# Antibody Fv variants against a *Streptococcus mutans* RelE/ParE family toxin

Target sequence: MPMRFLRSMNYKVKFTQPAIDDLDDIYNYYETELSKLSADKVIKSLREATNLLTFSPEGGIDFNKRIGQEVIQGQSLKMFVAQQYLIFYIVVHSEVRIMRIISTKTNYMNELENLFKNFK

Starting Fv: VH: QVQLVQSGAEVKKPGASVKVSCKASGYPFTKSSIHWVRQAPGQGLEWMGRINPRKGNTKYAPRLQDRVTMTRDTSTSTVYMELSSLRSEDTAVYYCARERRRSLEYWGQGTTVTVSS VL: DVVMTQSPLSLPVTLGQPASISCKSSQSLDNKYLPDDLNWFQQRPGQSPRRLIYEVSNRDSGVPDRFSGSGSGTDFTLKISRVEAEDVGVYYCMQGKQYPFTFGQGTRLEIK

Folding the sequences together gives this model.
Amino acid sequence: MPMRFLRSMNYKVKFTQPAIDDLDDIYNYYETELSKLSADKVIKSLREATNLLTFSPEGGIDFNKRIGQEVIQGQSLKMFVAQQYLIFYIVVHSEVRIMRIISTKTNYMNELENLFKNFK
Amino acid sequence: QVQLVQSGAEVKKPGASVKVSCKASGYPFTKSSIHWVRQAPGQGLEWMGRINPRKGNTKYAPRLQDRVTMTRDTSTSTVYMELSSLRSEDTAVYYCARERRRSLEYWGQGTTVTVSS
Amino acid sequence: DVVMTQSPLSLPVTLGQPASISCKSSQSLDNKYLPDDLNWFQQRPGQSPRRLIYEVSNRDSGVPDRFSGSGSGTDFTLKISRVEAEDVGVYYCMQGKQYPFTFGQGTRLEIK
């Protein structure tokens, strides 16, 4: 089969409620520790990082494979790193769903069940 | 399922203090700031300040900063707003509100505080 | 402080007709990184305020699509395409760009 460029497909990026809450938590952290301006900048950077998934959602790390288990039953959980945050997502048809945005500095590996329990 | 439940109505004399509570449920308490907004009878809304429950750090409206104190208790998921040296113009309904998306997403039911001699 | 000025302050509307509320800020609400921090709230008689719109034009969950927000910089508008009886109340804009957060004076919407 000859190599071909896929038709330009824009995946629709959607944030789950827990991911929106994660963004609010990140905003409040930076607003408190630095400034409102710094917090605005960090949130913009995270939103921009997720927008890249509209064109190439397959580029993330297969997190289920990396840890040897399904964190969300029946879902291929993917992950990438942006600004010291892990961005967890799944792809359903032409929609990218941002599931969680978690600091790399947290003990997230010991909290996986709790972090993803709302998606069962 | 988000709920902000505030303490009941208060009647106070000028010069006293009032402490209004706001108990949060249905979301991770430490991950959202809680704001306080008041509304005098027949009047508009006045922002008083906010508290971030993670560390208890606060920001107050300059007009009130000498008289307002906000605290929280993470074990009970409750924030408190205390206003001291009460005057008749402090008569108002006091609301707590959850911050989300840099805005006041969900509001408590309000607590009426009446300051009269 | 950023002063928020609403007009009109009183808005009698015939049921089923459109309504429009203006909100102007004394300083630009332009945000270098994010959408402008302009919000709209509805307060029905005897009730707490309810958020309708955040970031100028994003409707909150459960807000009917007859409500829309627009504007930028210093000039913002809330529109109701077809006023219903349940829309009676006071509408407030609020800026969240900088502390202290400040509200407009309110616009009382009534069915005439």

The target is a RelE/ParE family toxin from a type II toxin-antitoxin system of *Streptococcus mutans*. The site is mostly helical. An acidic stretch from Asp21 to Glu33 faces mainly the heavy chain, while the stretch from Lys36 to Arg47, which mixes basic and hydrophobic residues around Asp40, faces mainly the light chain.

All structures and binding effects described here are computational predictions, not laboratory measurements. Antibody residues are labelled heavy or light and numbered sequentially along each chain; the others belong to the toxin. Each variant is built on the running best, initially the starting Fv, and compared with it.

## Heavy R100L

Heavy R100L, in CDR-H3, is predicted to bind far worse. Heavy Arg100 forms salt bridges with Asp21 and Asp24, which leucine cannot make. The variant cannot be placed reliably on the toxin, so the loss of charge pairing is only a likely explanation.

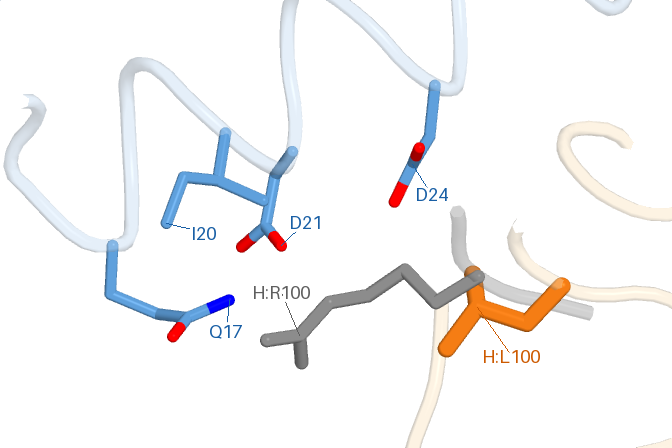
Heavy R100L, with the old side chain in gray, the new one in orange, and toxin Gln17, Ile20, Asp21 and Asp24 in blue. Here and below, any dashes link polar atoms that lie close in one sampled model; a bond that most other predictions lack is treated as absent in the text.

## Light N31S

In CDR-L1, light N31S is predicted to be tolerated, with binding about unchanged. Serine gives up the hydrogen bond from light Asn31 to Asp40. Meanwhile, light Lys32 gains a backbone hydrogen bond to Lys44, and light Asp37 no longer sits near the like-charged Asp40. These changes may offset one another, and the mutation is not carried forward.

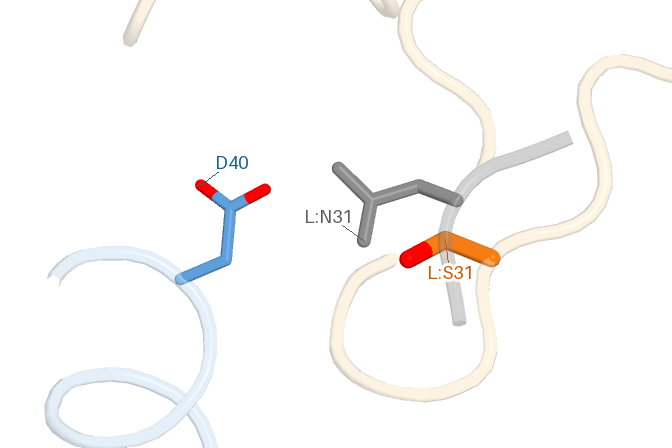
Light N31S beside toxin Asp40.

## Heavy R98H

Predicted binding stays about the same with heavy R98H in CDR-H3. The salt bridge from heavy Arg98 to Asp21 disappears and histidine makes no stable contact, although heavy Lys31 gains a backbone hydrogen bond to Asn28. The bridge seems dispensable, perhaps because heavy Arg100 also pairs with Asp21. The running best is unchanged.

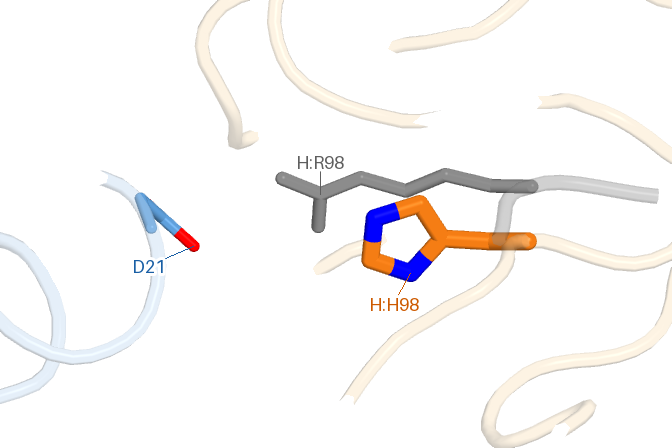
Heavy R98H beside toxin Asp21.

## Light F101L

Light F101L, in CDR-L3, is predicted to be advantageous and joins the running best. Phenylalanine has no consistent contact with the toxin, and leucine only grazes Lys36.

The larger changes lie elsewhere: heavy Arg102 gains a salt bridge with Asp40, light Tyr99 settles against Lys36, and heavy Lys31 gains a backbone hydrogen bond to Asn28. Light Asp37 also loses its close approach to Asp40. The smaller side chain may act indirectly, letting the surrounding loops fit better.

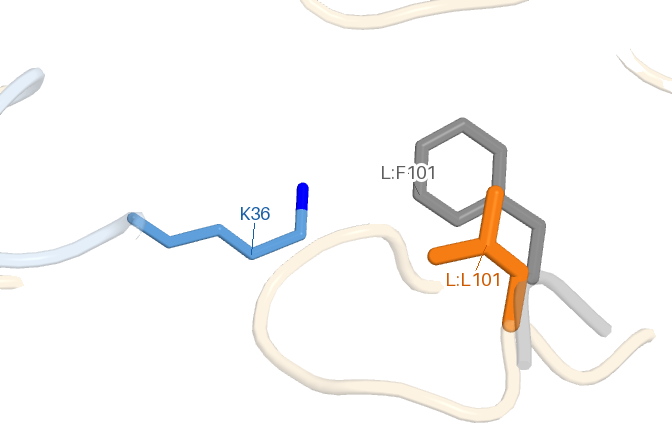
Light F101L with toxin Lys36.

## Light E55W

The CDR-L2 mutation light E55W is predicted to be severely damaging. In the running best, light Glu55 lies just within reach of Arg47. Tryptophan instead rests against Ile20 and Asp24, with the Fv docked differently. A bulky neutral ring in place of the acid may be incompatible with the earlier arrangement.

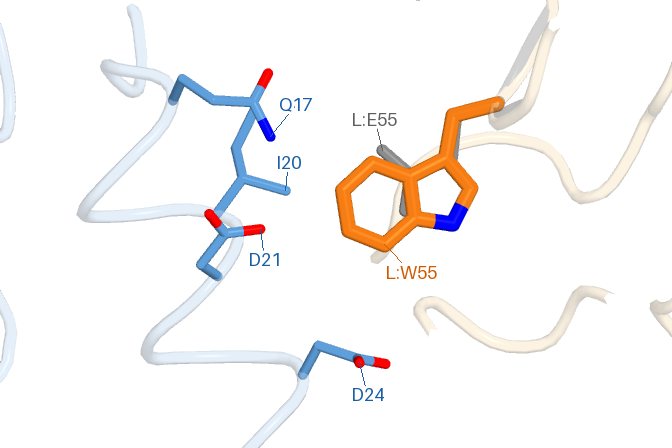
Light E55W with toxin Gln17, Ile20, Asp21 and Asp24, the previous Fv superposed on the new pose.

## Light E55K

With light E55K, the Fv is predicted to bind far worse. No dependable model of the complex emerges, so the lysine's contacts are unknown. The charge reversal would plausibly turn an attraction to Arg47 into repulsion, even though the glutamate's direct contact is marginal.

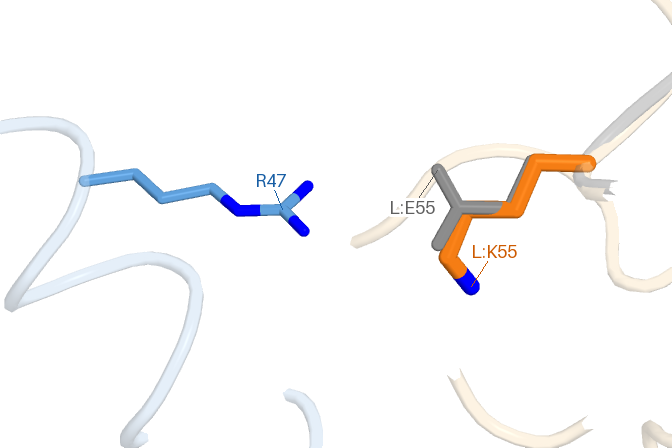
Light E55K with toxin Arg47, the variant superposed on the earlier design's pose.

## Light Y99N

Light Y99N, in CDR-L3, is predicted to bind worse. Tyrosine hydrogen-bonds to Glu31 and lies against both Glu31 and Lys36, whereas asparagine holds neither, probably because it is too short. Heavy Lys55 gains contact with Thr32, but heavy Asn57 loses its packing there, light Leu34 leaves Lys44, and the bridge from heavy Arg102 to Asp40 breaks.

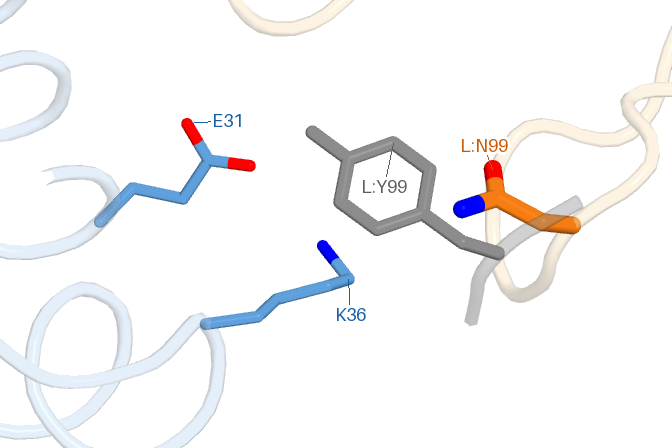
Light Y99N with toxin Glu31 and Lys36.

## Light Y33Q

A loss of binding is predicted for light Y33Q in CDR-L1. The tyrosine spreads across Leu37, Asp40, Lys41 and Lys44, while glutamine touches only Lys44 and Glu48. An aromatic ring probably covers this helical surface better than a narrow polar chain. In addition, heavy Arg54 switches its salt bridge from Asp25 to Glu33, and heavy Asn57 loses its packing against Thr32.

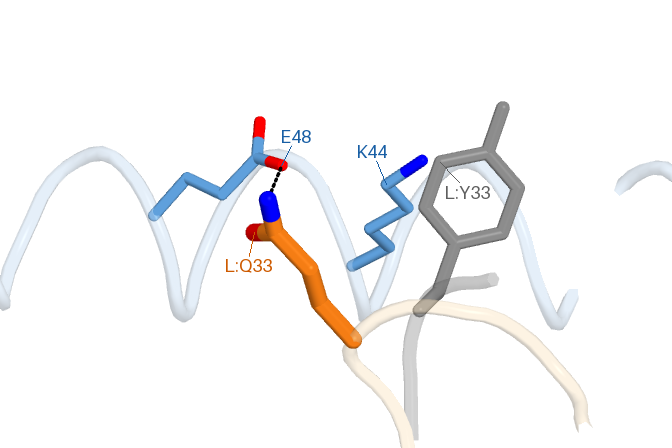
Light Y33Q with toxin Lys44 and Glu48, the previous Fv superposed on the new pose.

## Heavy N57H

The variant carrying heavy N57H in CDR-H2 is predicted to bind better and becomes the running best, retaining light F101L. Both asparagine and histidine rest against Thr32. Light Lys32 gains a backbone hydrogen bond to Lys44, while heavy Lys31 loses its own to Asn28. These contacts do not clearly explain the gain.

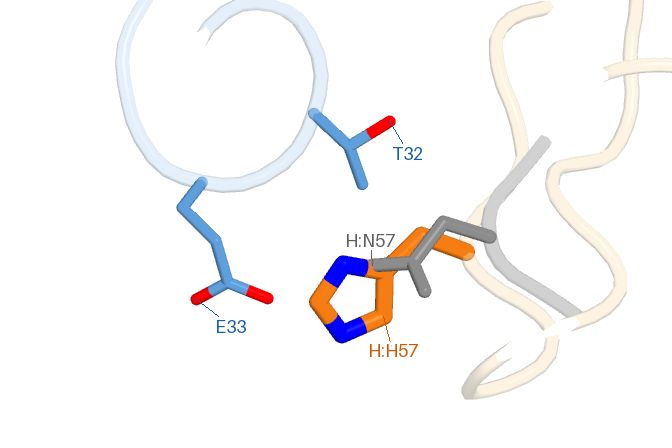
Heavy N57H with toxin Thr32 and Glu33.

## Light N31Y

Light N31Y is predicted to be strongly damaging. Tyrosine preserves the hydrogen bond to Asp40 and adds packing against it, yet heavy Arg102 loses its salt bridge to that residue. Heavy Ser33 also loses a hydrogen bond to Asn28, heavy Arg54 trades Asp25 for Glu33, and heavy His57 gains a hydrogen bond to the Thr32 backbone. Since serine is tolerated here in the starting Fv, the likely problem is bulk that shifts the wider interface.

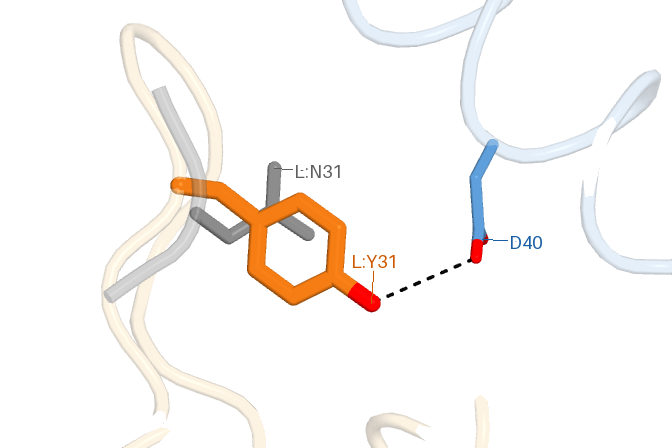
Light N31Y with toxin Asp40, the previous Fv superposed on the new pose.

## Heavy R100N

Much worse binding is predicted for heavy R100N. A hydrogen bond to Asp24 replaces the salt bridges with Asp21 and Asp24, and a new hydrogen bond from heavy Asn52 to Asn28 does not compensate. Together with the leucine variant, this suggests that the position needs arginine's charge, its reach, or both.

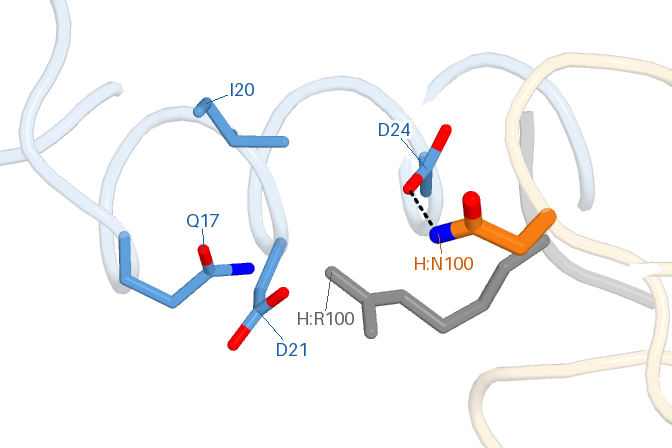
Heavy R100N with toxin Gln17, Ile20, Asp21 and Asp24.

## Heavy N52Y

Heavy N52Y, in CDR-H2, is predicted to bind better and is carried into the running best. Asparagine contacts only Thr32, through a hydrogen bond and packing. Tyrosine lies along Asn28, Tyr29 and Thr32 and hydrogen-bonds to both the side chain and backbone of Asp25.

Heavy Pro28 and heavy Lys31 now touch Asp21, and the lysine gains a salt bridge with Asp22. This broader coverage of the helix appears to outweigh losing the bridge from heavy Arg100 to Asp24 and the backbone bond from light Lys32 to Lys44.

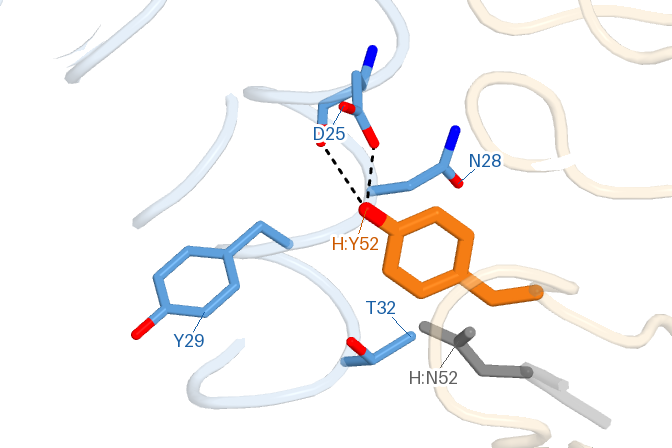
Heavy N52Y with toxin Asp25, Asn28, Tyr29 and Thr32.

## Light L34F

In CDR-L1, light L34F is predicted to be damaging. Leucine fits against Asp40, Ile43, Lys44 and Arg47. Phenylalanine keeps all of these but Lys44, and the salt bridge that light Glu55 makes with Arg47 in the running best is lost. Both side chains are hydrophobic, so the ring's size and shape are the probable cause.

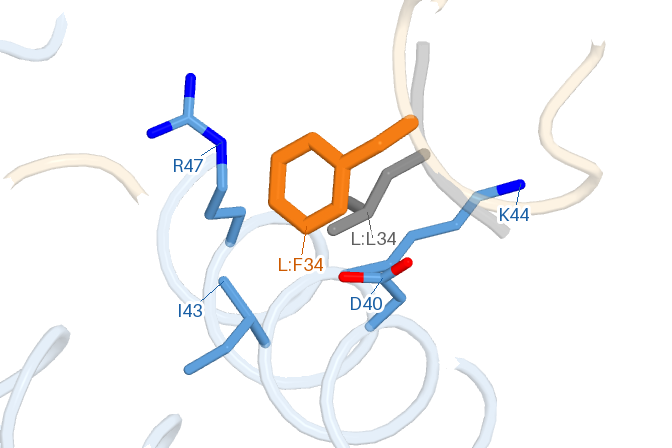
Light L34F with toxin Asp40, Ile43, Lys44 and Arg47.

## Heavy H57G

Heavy H57G is predicted to be tolerated, with no clear change in binding. Histidine packs against Thr32 and hydrogen-bonds to it, whereas glycine hardly reaches it. Heavy Arg50 picks up a hydrogen bond to Thr32, which may compensate. The running best keeps histidine, although it appears unnecessary in this background.

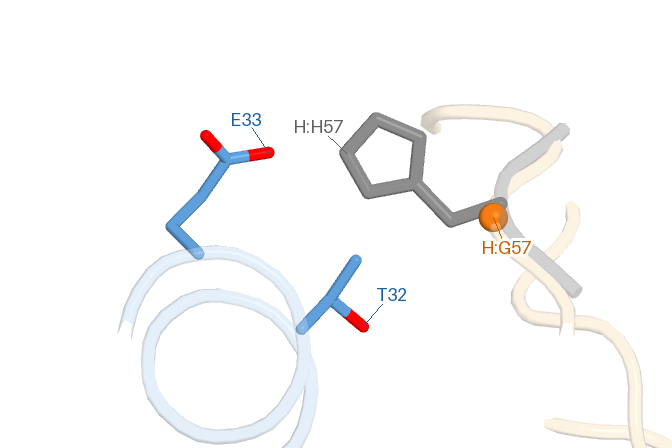
Heavy H57G with toxin Thr32 and Glu33.

## Light E55Y

Light E55Y is predicted to bind far worse. It removes the acid that pairs with Arg47, and the resulting complex is too uncertain to interpret. Tryptophan, lysine and tyrosine all lack the negative charge, which suggests that it matters, although all are also larger than glutamate.

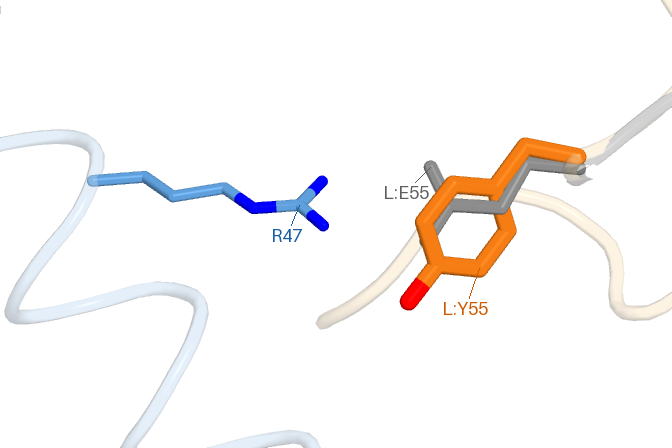
Light E55Y with toxin Arg47, the variant superposed on the earlier design's pose.

## Light F101L with heavy N52Y/N57H

The best design overall combines light F101L with heavy N52Y/N57H. It is predicted to bind far better than the starting Fv, and its interface is modelled with confidence.

Final Fv: VH: QVQLVQSGAEVKKPGASVKVSCKASGYPFTKSSIHWVRQAPGQGLEWMGRIYPRKGHTKYAPRLQDRVTMTRDTSTSTVYMELSSLRSEDTAVYYCARERRRSLEYWGQGTTVTVSS VL: DVVMTQSPLSLPVTLGQPASISCKSSQSLDNKYLPDDLNWFQQRPGQSPRRLIYEVSNRDSGVPDRFSGSGSGTDFTLKISRVEAEDVGVYYCMQGKQYPLTFGQGTRLEIK

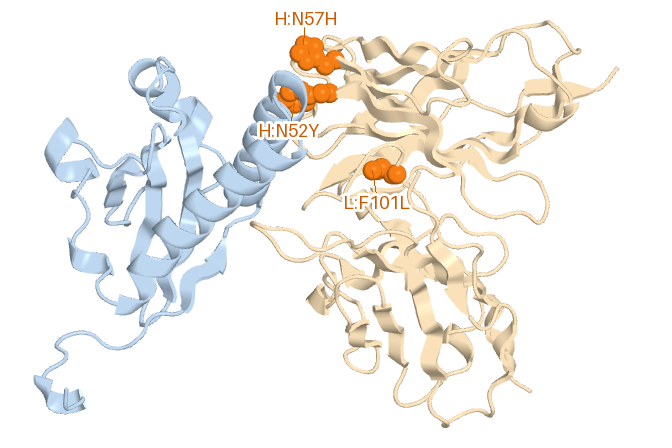
The whole final complex, with the toxin in pale blue, the Fv in pale orange, and the side chains of light F101L and heavy N52Y/N57H as orange spheres.

## What this toxin wants from a binder

Along the acidic stretch, the predictions favor long, positive side chains, above all heavy Arg100 near Asp21. Heavy Lys31, Arg50, Arg54 and Lys55 also form salt bridges there, and heavy Arg102 pairs with Asp40, but none of these is varied. Heavy Arg98 and heavy His57 each tolerate the replacement tried.

Tyrosine is favored where a ring can lie along a helix: heavy 52 from Asp25 to Thr32, light 33 from Leu37 to Lys44, and light 99 at Glu31 and Lys36. Near Arg47, the predictions prefer glutamate at light 55 and leucine at light 34. Leucine also suits light 101, apparently through its effect on neighboring contacts.

The changes to avoid, on these predictions, are shorter neutral residues at heavy 100, amides in place of the tyrosines at light 33 and 99, aromatic bulk at light 31 and 34, and aromatic or positive residues at light 55.